# A helical minibinder against a Paracoccus DUF982 protein

The starting design is a 90-residue minibinder that lays its first and third helices against a helical face of a DUF982 domain-containing protein from Paracoccus. All structures and binding effects here are computed, not measured, and may be mistaken.

Target sequence: MWSKTVHFVHEIDGLVEIDSTLDALVVLDKWWQKFDGPAYREAINACIGALQGKLPDDAARIAFVMALTEGGVESV

Starting binder: NKFLKLSKHERERLEELVETIELKIDRLIKKNDKVSEEEIEKLKSKFDEAAEELRKVVNGEVKVTKDEFIAKVINFVEITVYFIDVLQNN

Co-folded model of the target and the binder:
Amino acid sequence: MWSKTVHFVHEIDGLVEIDSTLDALVVLDKWWQKFDGPAYREAINACIGALQGKLPDDAARIAFVMALTEGGVESV
Amino acid sequence: NKFLKLSKHERERLEELVETIELKIDRLIKKNDKVSEEEIEKLKSKFDEAAEELRKVVNGEVKVTKDEFIAKVINFVEITVYFIDVLQNN
């Protein structure tokens, strides 16, 4: 569970709220075609690392937010 | 502790993930003009196996611990990221 929930709007799914590394990884994988860049790849790797206990969960959250920014998705 | 219990919402989300990725891969294979049929068959076999393993957990055919579940999700994602990358960039 992340210390902060990430809120953003997806053009198909509407308002999305993500508060866990697993949910973030699922979203990243599901939306691959929209996020194809270095921040996206880093977010995938950070989420995997956090699930394996190699990184803090909040490091995965930060990387996920950066992937959203790279994809042009505003988050709060 | 022992065997993971997935909520109805979690099962539905994972089923949707696997279906979504299967459709993406099928579309990319049909558009492919660079990767050999042999390489596609190899990667598709790996993907189908990983998808089936995840489906078995979701539908209750296989009981897993939390750690085993996470490993299967990571394996599925690593295979999908690699396969899609190959199809889009080659």
């Amino acid at each position: 569970m992340w210390s902060k929930t990430v809120h953003f709007v997806h053009e198909i799914d509407g308002l999305v709220e993500i508060d866990s590394t697993l949910d973030a990884l699922v979203v990243l994988d599901k939306w691959w075609q929209k996020f194809d860049g270095p921040a996206y790849r880093e977010a995938i790797n950070a989420c995997i690392g956090a699930l394996q206990g190699k990184l803090p969960d909040d490091a995965a959250r930060i990387a996920f937010v950066m992937a959203l920014t790279e994809g042009g998705v505003e988050s709060v | 502790n022992k065997f993971l219990k997935l909520s109805k919402h979690e099962r539905e989300r994972l089923e949707e993930l696997v279906e979504t990725i299967e459709l993406k891969i099928d579309r990319l294979i049909k558009k492919n003009d660079k990767v050999s049929e042999e390489e596609i068959e190899k990667l598709k076999s790996k993907f189908d196996e990983a998808a089936e393993e995840l489906r078995k957990v979701v539908n209750g055919e296989v009981k897993v611990t939390k750690d085993e579940f996470i490993a299967k999700v990571i394996n599925f994602v690593e295979i999908t990221v690699y396969f899609i990358d190959v199809l889009q960039n080659n």

On binder helix 1, Arg13 and Glu16 form salt bridges with target Asp23 and Lys30, while Leu17 rests on target Val26, Asp29 and Lys30. On helix 3, Ile70, Val73, Ile74 and Val77 cover a nonpolar patch formed by target Leu22, Leu25, Ile48 and Leu51. Farther along, binder Thr80 hydrogen-bonds to target Asp29, Val81 and Ile84 meet target Trp32, and Asp85 pairs with target Arg41.

Each swap alters the binder, and each mutant is compared with the template, the best design up to that point.

## p.Leu17Lys

This helix 1 swap is predicted to weaken binding sharply. Leucine lies against target Val26, Asp29 and Lys30, whereas the lysine mutant has no reliable placement. A positive charge probably suits neither the nonpolar valine nor the like-charged Lys30.

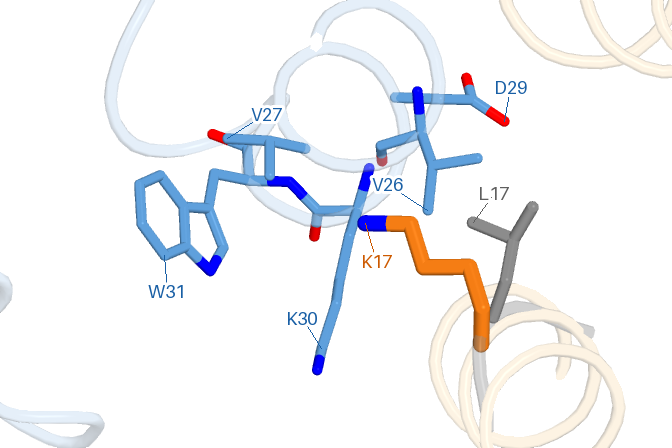
Binder p.Leu17Lys overlaid on the template's pose near target Val26, Asp29 and Lys30, with the old side chain gray, the new one orange and target residues blue. Each close-up shows one of several predicted models, with close polar atoms joined by dashes; the description keeps to bonds found in a majority of the models.

## p.Phe76Tyr

Adding a hydroxyl on helix 3 is predicted to diminish binding greatly. Phe76 only grazes target Asp29, yet the mutant cannot be docked with confidence. So faint a contact does not explain the loss.

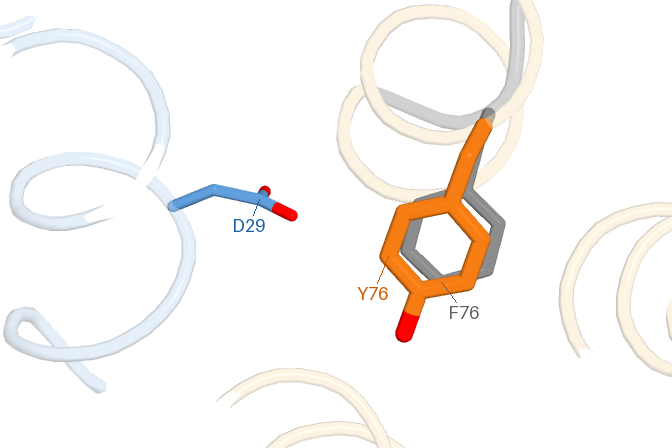
Binder p.Phe76Tyr beside target Asp29.

## p.Val77Ile

Isoleucine here is predicted to weaken binding severely. Val77, on helix 3, nestles against target Leu25 and Asp29, and no dependable complex emerges after the swap. Both side chains are branched and nonpolar, so the site may simply lack room for another carbon.

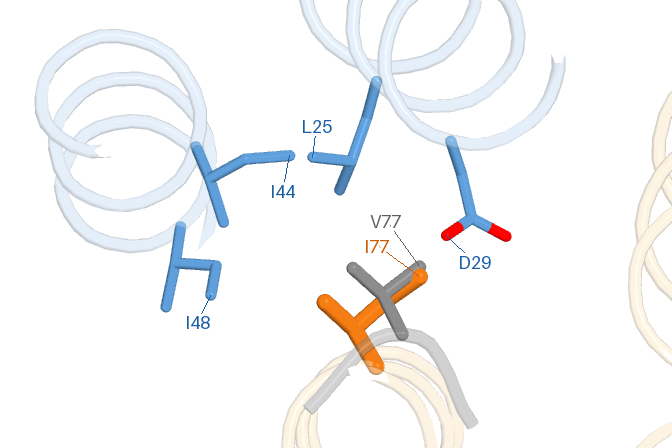
Binder p.Val77Ile among target Leu25, Asp29, Ile44 and Ile48.

## p.Val77Tyr

Tyrosine at the same position is also predicted to diminish binding greatly. The fit of valine against target Leu25 and Asp29 gives way to an uncertain arrangement, consistent with a space too tight for a ring.

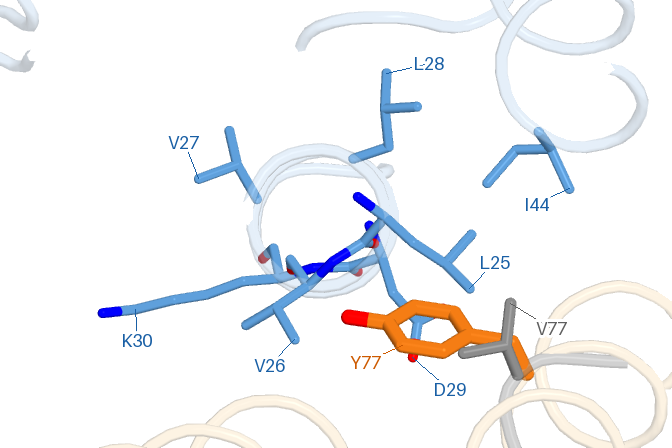
Binder p.Val77Tyr overlaid on the template's pose near target Leu25, Asp29 and Ile44.

## p.Arg27Gln and p.Phe76Tyr

Together these swaps are predicted to weaken binding by a wide margin, and the mutant's position is unresolved. Arg27, on helix 1, has no lasting target contact, and Phe76 only brushes target Asp29. Tyr76 alone gives a similar result, so Gln27 evidently offers no rescue.

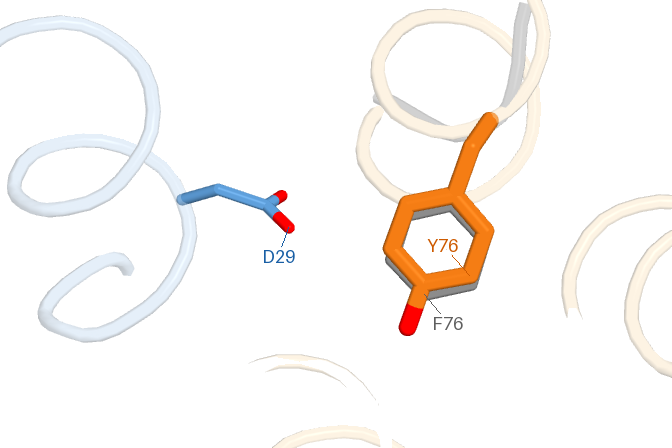
Binder p.Phe76Tyr, from the double mutant, next to target Asp29.

## p.Thr80Asn and p.Gln88Val

This pair on helix 3 is predicted to boost binding. Asn80 keeps the hydrogen bond that threonine makes to target Asp29, its amide being a natural donor to a carboxylate. Val88 gives up glutamine's hydrogen bond to target Trp32, while binder Phe69 comes to rest on target Leu22. Neither swap is tested alone, so the credit cannot be divided. Both pass into the new template.

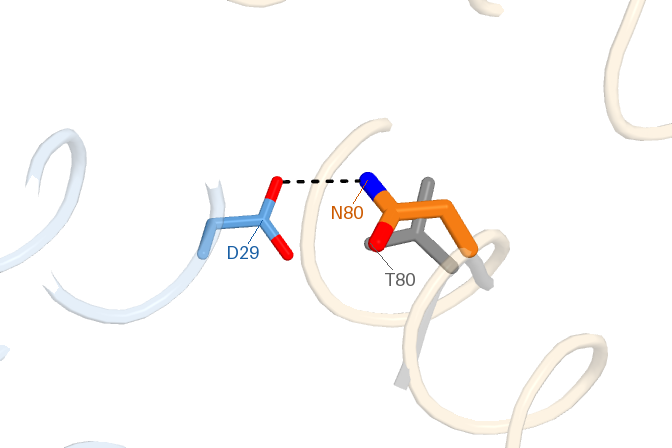
Binder p.Thr80Asn with target Asp29.

## p.Phe76Lys and p.Ile84Phe

These helix 3 swaps are predicted to diminish binding. Lys76 turns a glancing contact with target Asp29 into a salt bridge, and Phe84 lies on target Trp32 and Asp36, where the template's isoleucine has no persistent contact. Binder Lys24 also pairs with Asp29, and binder Leu28 reaches Trp32.

However, binder Leu17, Ile21 and Phe69 lose their packing on target Lys30, Asp29 and Leu22, respectively. The new interactions may not repay that disruption, though neither swap can be singled out.

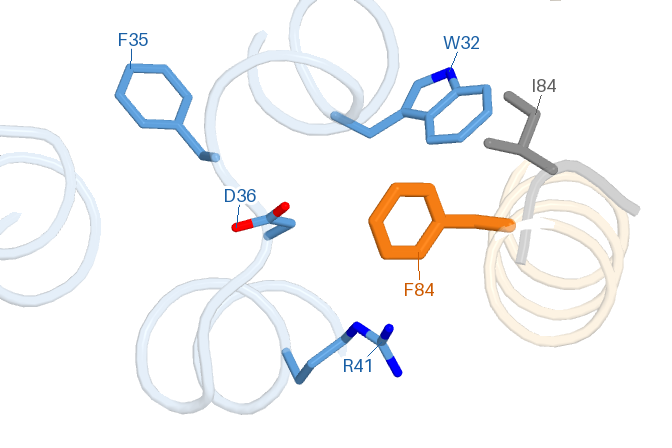
Binder p.Ile84Phe near target Trp32, Asp36 and Arg41.

## p.Glu78Phe

Phenylalanine at this helix 3 position is predicted to weaken binding. The template's Glu78 leans on target Ile48, presumably through its methylene groups, but the ring finds no stable contact. Greater hydrophobicity seems of little use if the side chain cannot settle against its neighbor.

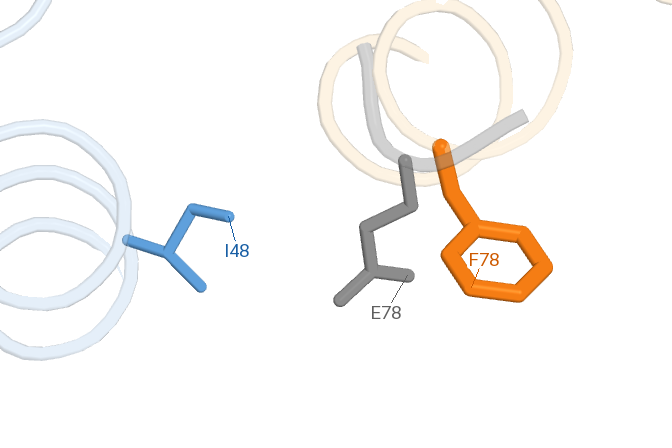
Binder p.Glu78Phe beside target Ile48.

## p.Leu14Phe

A ring at this helix 1 position is predicted to strengthen binding. Leucine scarcely reaches target Val26, while phenylalanine covers both Val26 and Leu22. The larger side chain probably buries more of this nonpolar surface, enough to outweigh binder Phe69 losing contact with Leu22. Phe14 joins Asn80 and Val88 in the template.

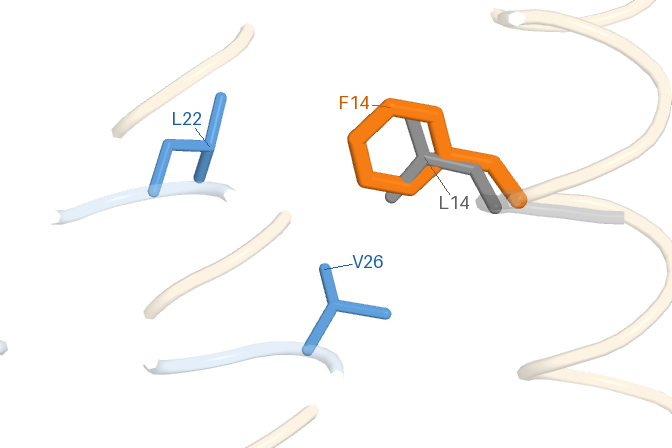
Binder p.Leu14Phe with target Leu22 and Val26.

## p.Val77Lys and p.Asn89His

The combination is predicted to diminish binding steeply and yields no trustworthy complex. On helix 3, Val77 sits against target Leu25 and Asp29, while Asn89 only skims target Arg41. The earlier swaps at position 77 make the long, charged lysine the likelier cause, although the two effects are not separated.

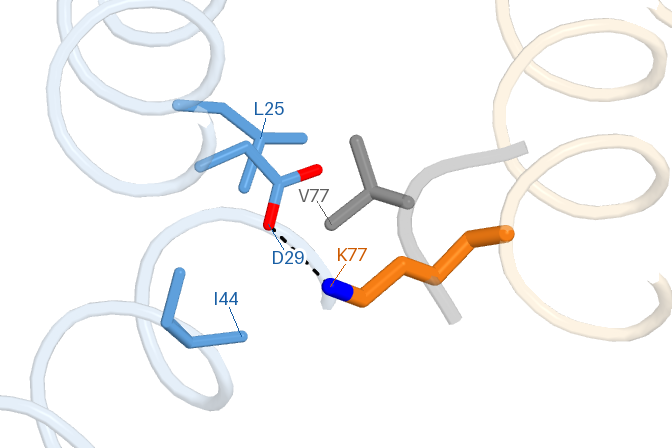
Binder p.Val77Lys near target Leu25, Asp29 and Ile44.

## p.Glu78Asp

Shortening this side chain is predicted to weaken binding. Aspartate keeps the charge but hardly reaches target Ile48, on which glutamate rests. Taken with the phenylalanine result, this suggests that glutamate's length and flexibility maintain the contact. Aspartate is also generally less favorable in a helix.

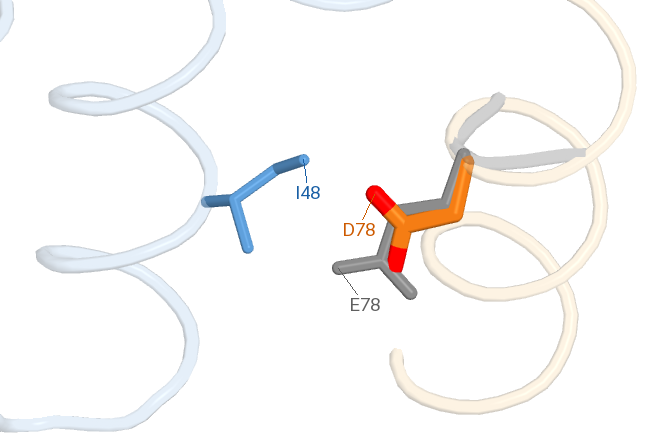
Binder p.Glu78Asp beside target Ile48.

## p.Leu17Ala

Trimming this leucine is predicted to diminish binding. Its packing against target Val26, Asp29 and Lys30 dwindles to a light touch on Val26 and Lys30. Binder Ile21 now meets Lys30, Lys24 hydrogen-bonds to the Asp29 backbone, and Phe69 returns to target Leu22, but these gains apparently fall short. Along with the lysine mutant, this points to a need for nonpolar bulk at position 17.

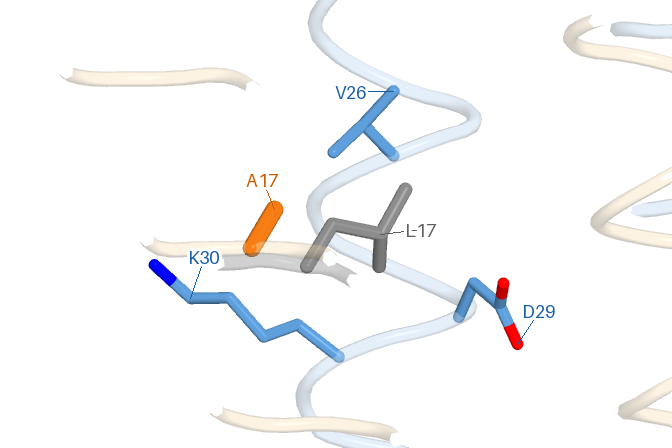
Binder p.Leu17Ala facing target Val26, Asp29 and Lys30.

## p.Val77His

Histidine is predicted to weaken binding drastically. It hydrogen-bonds to target Asp29 and packs against Asp29, Ile44 and Ile48, but lacks valine's contact with Leu25. Although binder Phe69 regains target Leu22, binder Asn80 loses its hydrogen bond to Asp29, Glu78 leaves Ile48, and Leu17 leaves Lys30. The ring seems to make room at its neighbors' expense, in keeping with every larger residue tried here.

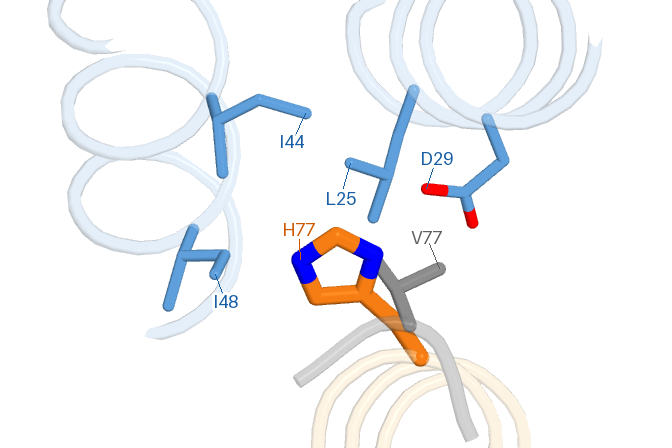
Binder p.Val77His among target Leu25, Asp29, Ile44 and Ile48.

## p.Phe3Tyr

This swap is predicted to leave binding essentially unchanged. Position 3 lies in a loop, and neither ring has a sustained contact with the target, so the hydroxyl probably has little to affect. The template keeps phenylalanine.

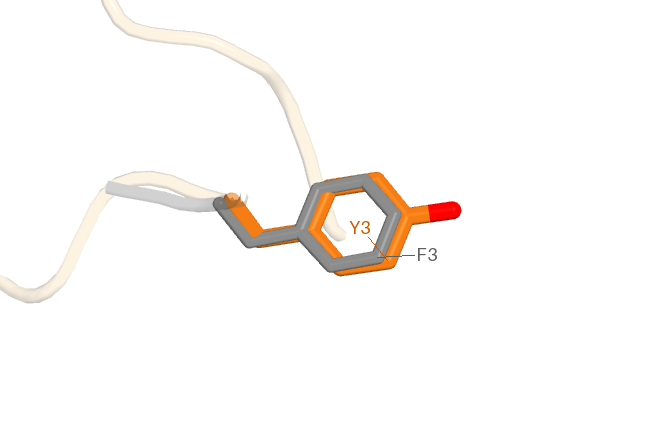
Binder p.Phe3Tyr, with no target residue close enough to be drawn.

## p.Ile74Met

Methionine on helix 3 is predicted to diminish binding greatly. Ile74 fits against target Ile48, Leu51 and Gln52, but the mutant has no convincing placement. Since methionine is also nonpolar, the compact, branched shape of isoleucine is likely what matters.

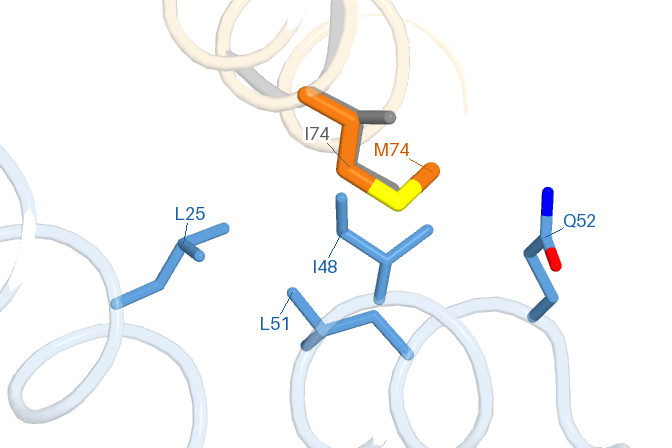
Binder p.Ile74Met near target Ile48, Leu51 and Gln52.

## p.Glu10Lys and p.Leu17Ala

These helix 1 swaps are predicted to weaken binding severely. Lys10 forms a salt bridge with target Asp23, where glutamate has no regular contact, while Ala17 again only grazes target Val26 and Lys30. Binder Ile21 and Phe69 pick up packing on target Lys30 and Leu22, but binder Glu16 now lies near the like-charged target Asp13. The loss exceeds that of Ala17 alone, suggesting that Lys10 adds a cost in this setting, perhaps by shifting the helix toward that repulsion.

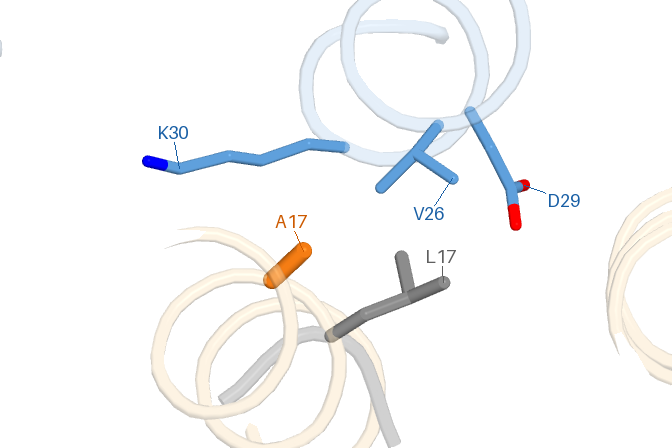
Binder p.Leu17Ala, from the double mutant, near target Val26, Asp29 and Lys30.

## p.Ile74Pro

Proline is predicted to diminish binding sharply. Isoleucine's contacts with target Ile48, Leu51 and Gln52 give way to an ill-defined complex. As with methionine, the branched shape is gone, and proline, lacking a backbone amide hydrogen, may also distort helix 3.

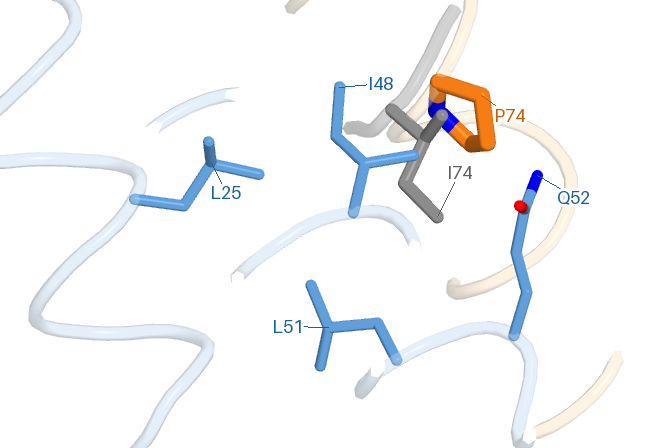
Binder p.Ile74Pro overlaid on the template's pose near target Ile48, Leu51 and Gln52.

## The resulting design

The best design carries p.Leu14Phe, p.Thr80Asn and p.Gln88Val. It is predicted to bind far more strongly than the starting design, and its interface is modelled with confidence.

Final binder: NKFLKLSKHERERFEELVETIELKIDRLIKKNDKVSEEEIEKLKSKFDEAAEELRKVVNGEVKVTKDEFIAKVINFVEINVYFIDVLVNN

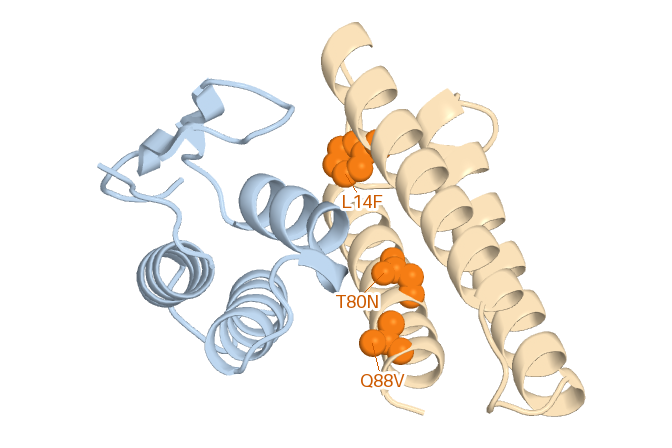
The final complex, with the target pale blue, the binder pale orange and side chains that differ from the start as orange spheres.

## What this target wants from a binder

The predictions favor closely fitted nonpolar side chains on both binder helices. Helix 1 does best with an aromatic ring at 14, over target Leu22 and Val26, and a leucine at 17, against target Val26, Asp29 and Lys30. Helix 3 does best with branched isoleucine at 74, against target Ile48, Leu51 and Gln52, and small valine at 77, against target Leu25 and Asp29. Glutamate at 78 has the reach to rest on target Ile48.

Polar contacts surround this core. Binder Asn80, favored in combination with Val88, hydrogen-bonds to target Asp29. Binder Arg13, Glu16 and Asp85 pair with target Asp23, Lys30 and Arg41, respectively, though no mutant tests them directly.

The predictions argue against enlarging binder residue 77, shrinking or charging 17, replacing Ile74 with methionine or proline, or putting tyrosine at 76. They also caution against adding a salt bridge or hydrogen bond when the established packing is lost along the way.